# Nanobody variants against a bacterial DUF86 domain-containing protein

Target, a bacterial DUF86 domain-containing protein: MIVLERLQRLETTVRELQRFAQTYSLADVRQNTHLEWALRYGFLEAIQMVIDISCQIVSRHNLGIPSTYAECIDLLHCAGYVDHHLANTLCGIVGLRNILVPEYVSVDLEQLYELLHRISDFQQFAEQIKNQG

Starting nanobody, numbered sequentially along the chain: EVQLVESGGGLVQPGGSLTLSCAASGFTISTNDMAWYRQAPGKKRELVAGVFLYWLFAYMDSVKGRFTISRDNAKNSVYLQMNSLRAEDTAVYYCAARRLSPPGQDYWGQGTLVTVSS

Predicted starting complex, target first:
Amino acid sequence: MIVLERLQRLETTVRELQRFAQTYSLADVRQNTHLEWALRYGFLEAIQMVIDISCQIVSRHNLGIPSTYAECIDLLHCAGYVDHHLANTLCGIVGLRNILVPEYVSVDLEQLYELLHRISDFQQFAEQIKNQG
Amino acid sequence: EVQLVESGGGLVQPGGSLTLSCAASGFTISTNDMAWYRQAPGKKRELVAGVFLYWLFAYMDSVKGRFTISRDNAKNSVYLQMNSLRAEDTAVYYCAARRLSPPGQDYWGQGTLVTVSS
């Protein structure tokens, strides 16, 4: 139940980020702080859902004792929930919390906008979790 | 056998410049997140600058425009160019590496002291 709710939130966030990418250019984001906030928060939400889902599955099924959030994803891979390539990609992506959460850290808007190319990784995660049973 | 060795710290006057170097051995910097952190006495360690996910650069707000992180893959080294130094930049600066895959322990250097004082 809790994992399914988090999957629904992740899928909603993915759809909203996809629509963002189709609707707004980098120039639009540079001219509107509201769009910058939406982009930053959307990625934080997606990352947090991947972490929450991964660590909940690890805990519920006693798949190991992770010492970092990224290790939750690696343990999912070891248990067969996600494939090797996706796990490697997402382990790297969840590290971005280190620069998106701290209030005192700036990321260049062009680089933040480029993260939209990573939306499909979050969608694949949701699909693999649902299909691996 | 993984090592990160910082150098380039020292005493410098306000407005001055320093270049910090971090030489890595036992792994390839291009497959890791690489960052500079600093810690002043009585304060929490904080991110100064880093390169994440191969290409994404981030800076703390107070150093943006003054500090530049860079890599030299041929020398397996990371640098922090620090310009227009201020008293509040005084801290021990640490080089750190985070392996992108598989996840695991972070690697830290021993730190290099930067003192900005007249």

All structures and effects on binding were computed predictions, not measurements.

Step 1. Computationally, the binder carrying tryptophan in place of Leu56 and glycine in place of Ala58 bound far less well than the starting design, which remained the running best. Both original CDR2 residues had rested on target Ile99, and Leu56 also met target Val107 and Leu115. The variant could not be placed reliably. Crowding by tryptophan or loss of the alanine methyl group may have disturbed this hydrophobic patch.

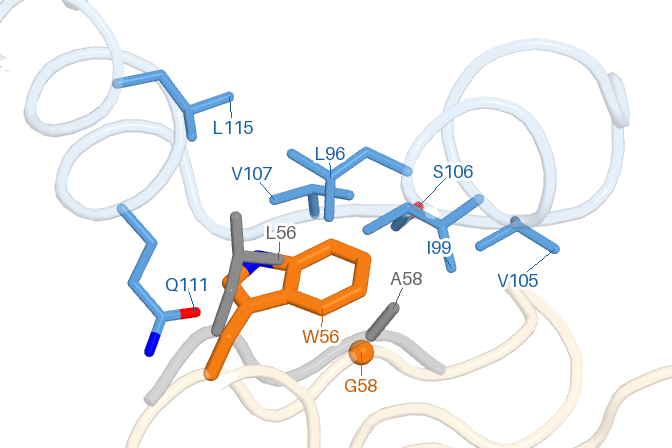
Tryptophan in place of Leu56 and glycine in place of Ala58, overlaid on the earlier pose near target Ile99, Val107 and Leu115, with old side chains gray, new ones orange and target residues blue. Throughout, dashed lines are the polar contacts of just the one model drawn; the description keeps to bonds found in a majority of the models.

Step 2. The variant with glycine in place of Ala58 and lysine in place of Ser101, in CDR3, was predicted to bind worse. Gly58 lost the packing on target Ile99 and only grazed target Val105 and Ser106. Lys101 still lay against target Asn88 but lacked the serine's hydrogen bond to it. Either loss could have mattered.

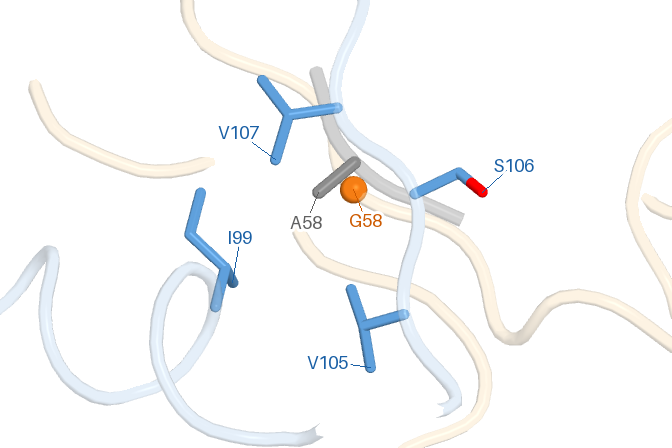
Glycine in place of Ala58, beside target Ile99, Val105 and Ser106.

Step 3. With tyrosine in place of Phe52 in CDR2, predicted binding improved, and the variant became the running best. The ring kept its contact with target Ile99 and also reached target Leu96. Elsewhere, binder Arg98 gained packing on target Gly95, while binder Leu56 lost contact with target Ile99. The added hydroxyl formed no evident hydrogen bond, so the benefit probably lay in packing.

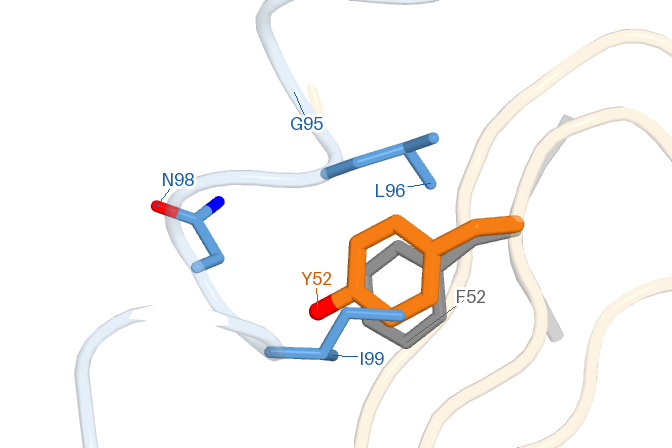
Tyrosine in place of Phe52, beside target Gly95, Leu96, Asn98 and Ile99.

Step 4. There was reason to expect that threonine in place of Leu100 and leucine in place of Gln105 made binding stronger, and both CDR3 edits were carried forward. Leu100 had only brushed target Cys91, whereas Thr100 sat against target Gly92. Leu105 packed against target Ser67, which the glutamine had scarcely reached. The loop seemed to fit more closely, although neither edit was tested alone.

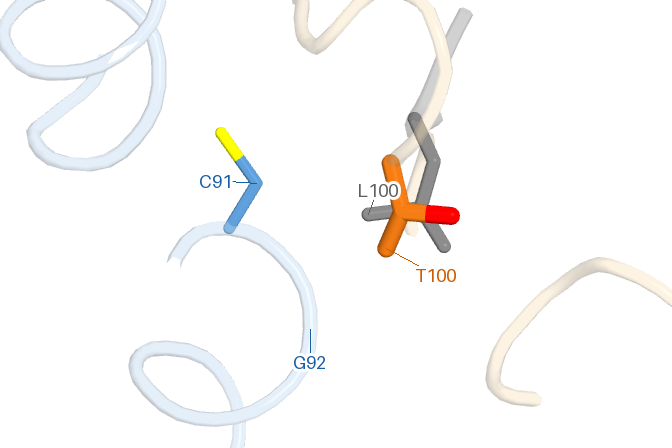
Threonine in place of Leu100, beside target Cys91 and Gly92.

Step 5. Glutamate in place of Tyr52 and glycine in place of Phe57 were assessed together, and the verdict was a large predicted loss. In the running best, Tyr52 covered target Gly95, Leu96, Asn98 and Ile99, and the Phe57 backbone hydrogen-bonded to target Gln111. No dependable complex emerged for the variant. A charge would plausibly be costly on this mostly nonpolar stretch of helix, and glycine may have loosened CDR2.

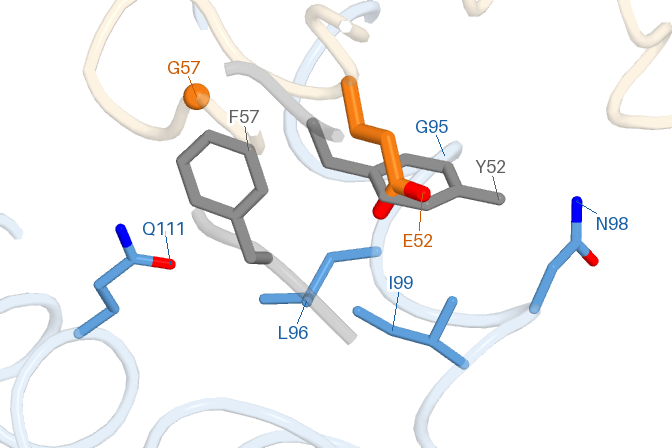
Glutamate in place of Tyr52 and glycine in place of Phe57, near target Leu96, Ile99 and Gln111.

Step 6. Where histidine stood in place of Tyr59 in CDR2, predicted affinity fell sharply. Tyr59 had formed a backbone-to-backbone hydrogen bond with target Ser106, on a strand, and the variant's position on the target was uncertain. Histidine offers the same backbone groups, so that contact did not explain the result.

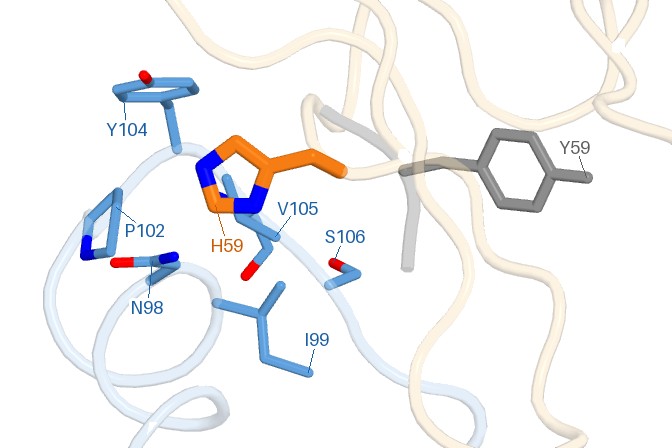
Histidine in place of Tyr59, overlaid on the earlier pose near target Tyr104, Val105 and Ser106.

Step 7. Computationally, the binder carrying serine in place of Asp33 and tyrosine in place of Leu53 compared very unfavorably with the running best. Asp33, in CDR1, had only skimmed target Gly92 and Gly95, while Leu53, in CDR2, had nestled against target Gly92, Ile93 and Leu96. The variant had no well-defined binding mode. Tyrosine may have been too bulky there, but an effect of the serine could not be excluded.

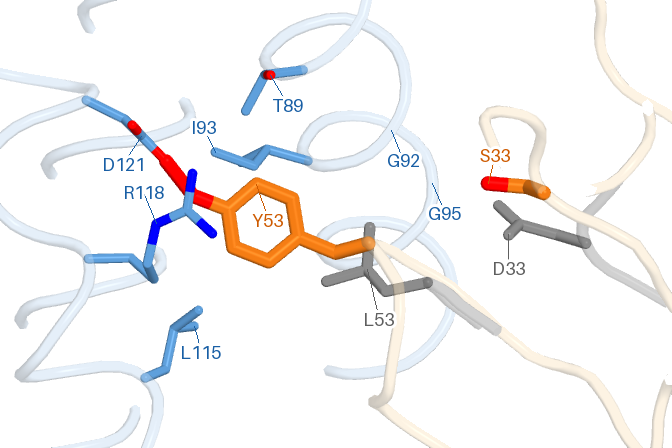
Tyrosine in place of Leu53 and serine in place of Asp33, near target Gly92, Ile93 and Gly95.

Step 8. The variant with phenylalanine in place of Arg98 in CDR3 was predicted to bind worse. Arginine had hydrogen-bonded to the backbone of target Cys91 and lain across target Gly95. Phenylalanine made only glancing contact with target Asn98, and binder Leu105 lost its packing on target Ser67. A rigid side chain without a hydrogen-bond donor was apparently a poor substitute.

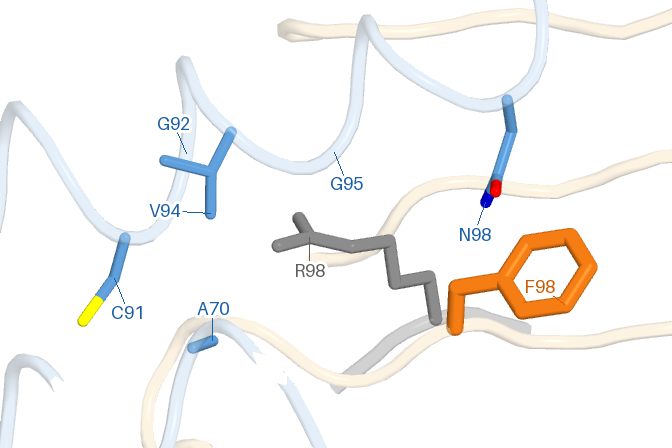
Phenylalanine in place of Arg98, near target Cys91, Gly95 and Asn98.

Step 9. With leucine in place of Tyr52 and proline in place of Arg98, predicted binding weakened greatly. The edits removed both the ring over target Leu96 and Ile99 and the side chain that had reached target Cys91, leaving no reliable pose. Proline may also have distorted CDR3, though these effects could not be separated.

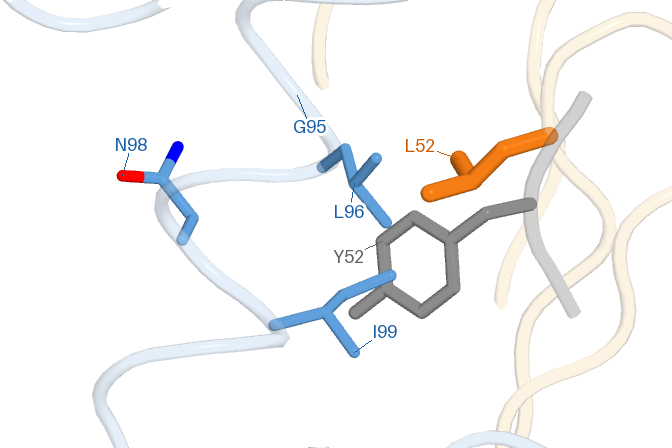
Leucine in place of Tyr52, beside target Leu96, Asn98 and Ile99.

Step 10. There was reason to expect that glycine in place of Leu53 made binding much weaker. Without the side chain that had met target Gly92, Ile93 and Leu96, the binder could not be positioned with confidence. This single edit suggested that hydrophobic packing at position 53 was an important support for the interface.

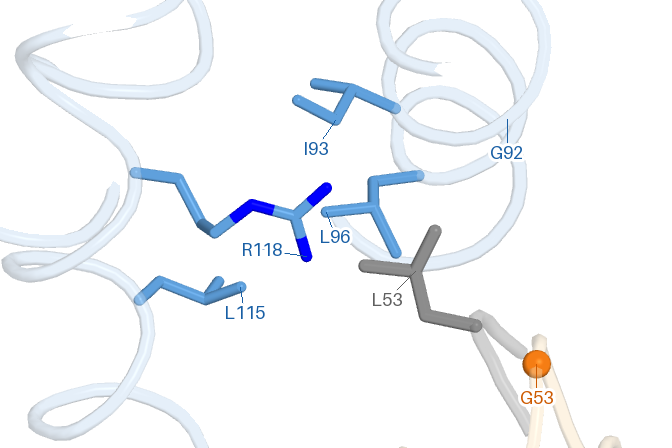
Glycine in place of Leu53, overlaid on the earlier pose near target Gly92, Ile93 and Leu96.

Step 11. Serine in place of Tyr59 and valine in place of Arg98 were assessed, and the verdict was a large computed loss. The original residues had hydrogen-bonded to the backbones of target Ser106 and Cys91, respectively, and the variant gave no trustworthy complex. Valine lacks arginine's reach and donor groups, but the serine could also have contributed.

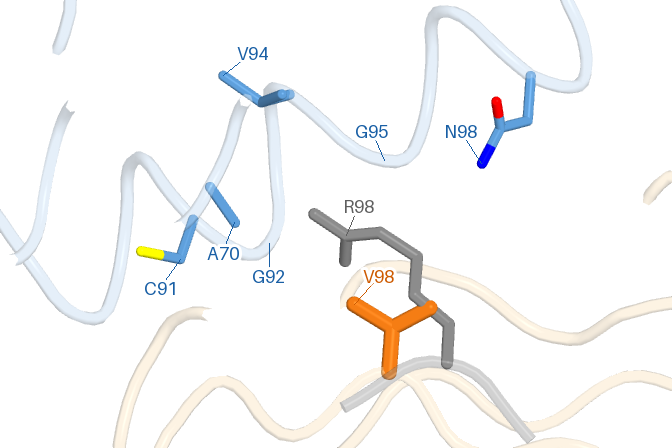
Valine in place of Arg98, near target Cys91, Val94 and Gly95.

Step 12. Where tyrosine stood in place of Ala58, modelled affinity dropped steeply. The alanine had fitted against target Ile99, next to the backbone pairing between binder Tyr59 and target Ser106. No convincing placement was found for the variant, probably because this space could not hold an aromatic ring.

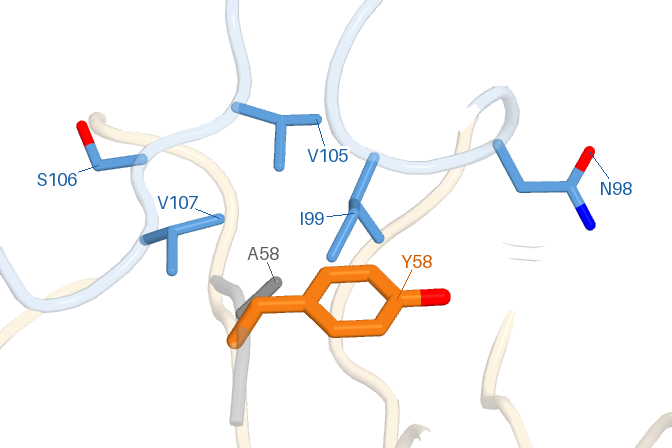
Tyrosine in place of Ala58, overlaid on the earlier pose near target Ile99, Val105 and Val107.

Step 13. Computationally, the binder carrying glycine in place of Arg98 bound far less well than the running best. The hydrogen bond to target Cys91 and the packing on target Gly95 disappeared, and glycine made no consistent contact. Binder Tyr52 also lost target Asn98, and binder Pro103 lost target Ala70 and Cys91. Arginine therefore appeared to help seat other binder residues as well.

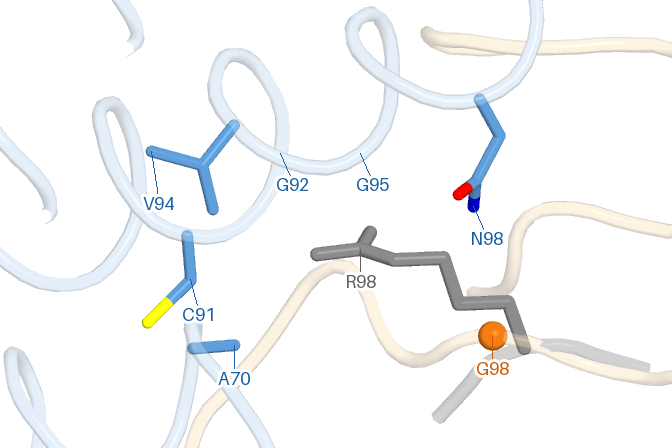
Glycine in place of Arg98, near target Ala70, Cys91 and Gly95.

Step 14. The variant with lysine in place of Leu56 and asparagine in place of Pro103 was predicted to bind much worse. Leu56 had contacted target Val107 and Leu115, and Pro103, in CDR3, had rested on target Ala70, Glu71, Asp74 and Cys91. The new contacts could not be established. A charge among hydrophobic residues, a less rigid loop, or both may have been responsible.

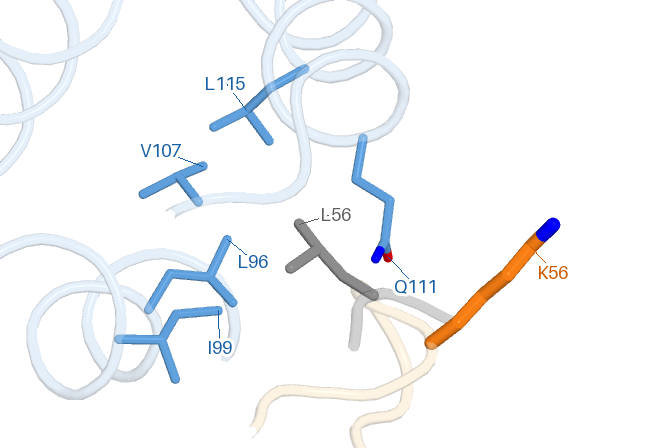
Lysine in place of Leu56, near target Leu96, Val107 and Leu115.

Step 15. With glutamate in place of Trp55 and leucine in place of Tyr59, both in CDR2, predicted binding weakened. Trp55 had covered target Gln111, Glu114 and Leu115 and made a backbone hydrogen bond to Gln111. Glu55 hardly reached Gln111, perhaps repelled by target Glu114, whereas Leu59 kept the backbone bond to target Ser106. The wider interface also shifted: binder Leu53 and Tyr54 gained target Thr89, Tyr54 replaced Tyr52 on target Leu96, and framework Glu46 and Leu47 lost their contacts with target Tyr104. The loss could not be assigned to either edit alone.

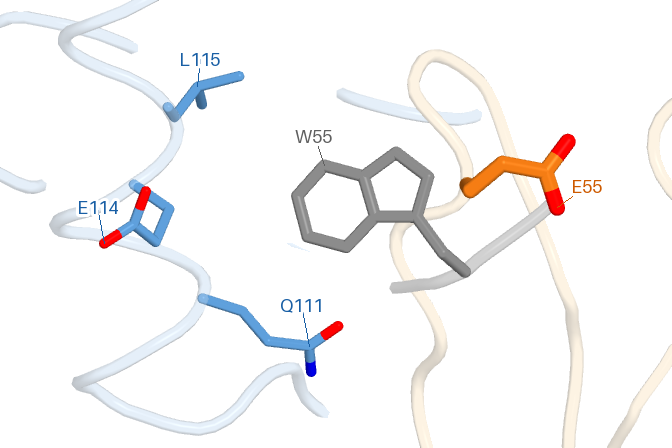
Glutamate in place of Trp55, beside target Gln111, Glu114 and Leu115.

Step 16. There was reason to expect that arginine in place of Tyr54 and tyrosine in place of Ser101 made binding stronger, and both were kept. Position 54, in CDR2, had no consistent target contact before or after. Ser101 had by then only grazed target Asn88, whereas Tyr101 hydrogen-bonded to target Asp74 and packed against it and target His84, Ala87, Asn88 and Cys91. Binder Leu56 also gained target Leu96. A large ring with a polar tip seemed to suit this partly polar helical surface, although its contribution was not isolated from the arginine's.

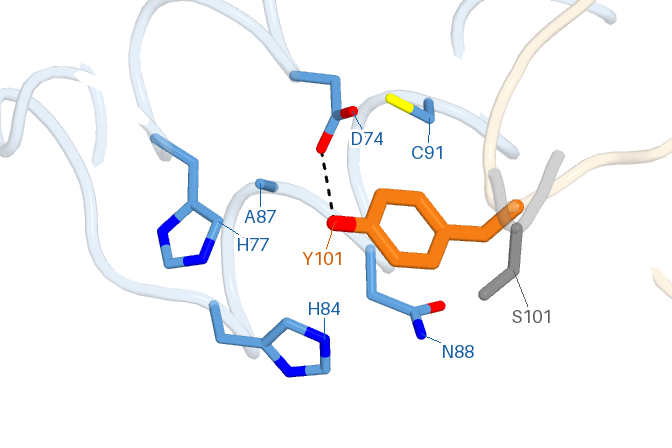
Tyrosine in place of Ser101, among target Asp74, His84, Ala87, Asn88 and Cys91.

The best design overall came from step 16 and was predicted to bind far better than the start, with a confidently modelled interface. It carried Tyr52, Arg54, Thr100, Tyr101 and Leu105.

Final sequence: EVQLVESGGGLVQPGGSLTLSCAASGFTISTNDMAWYRQAPGKKRELVAGVYLRWLFAYMDSVKGRFTISRDNAKNSVYLQMNSLRAEDTAVYYCAARRTYPPGLDYWGQGTLVTVSS

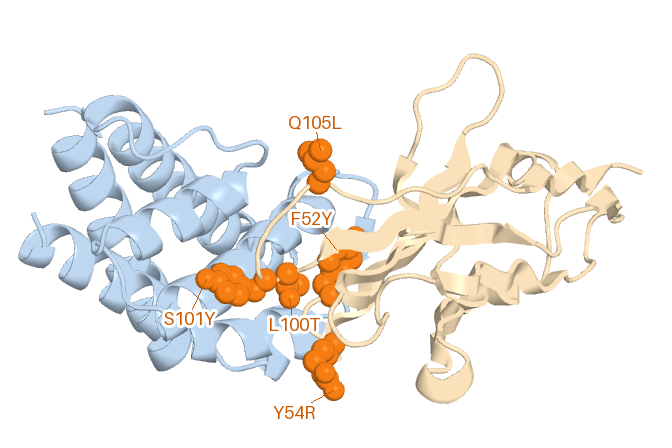
The whole final complex, with the target pale blue, the binder pale orange and side chains that differ from the start as orange spheres.

The predictions favored a binder whose CDR2 covered the hydrophobic surface of target Leu96, Ile99, Val107 and Leu115, with tyrosine at 52, leucine at 53 and a small alanine at 58. Trp55 and Leu56 also appeared to belong there, though they were replaced only in paired edits. Binder Leu47, Tyr59 and Asp61 made backbone hydrogen bonds with target Tyr104 and Ser106, and tyrosine was strongly preferred to histidine at 59.

In CDR3, the predictions favored arginine at 98, long enough to donate a hydrogen bond to the backbone of target Cys91. Paired edits also supported Thr100, Tyr101, Pro103 and Leu105 for packing on and beside the target's helices. The clearest changes to avoid were glycine at 53 or 98 and an aromatic ring at 58 or 98. Charged side chains at 52, 55 or 56 were tried only alongside other edits, but each accompanied weaker predicted binding.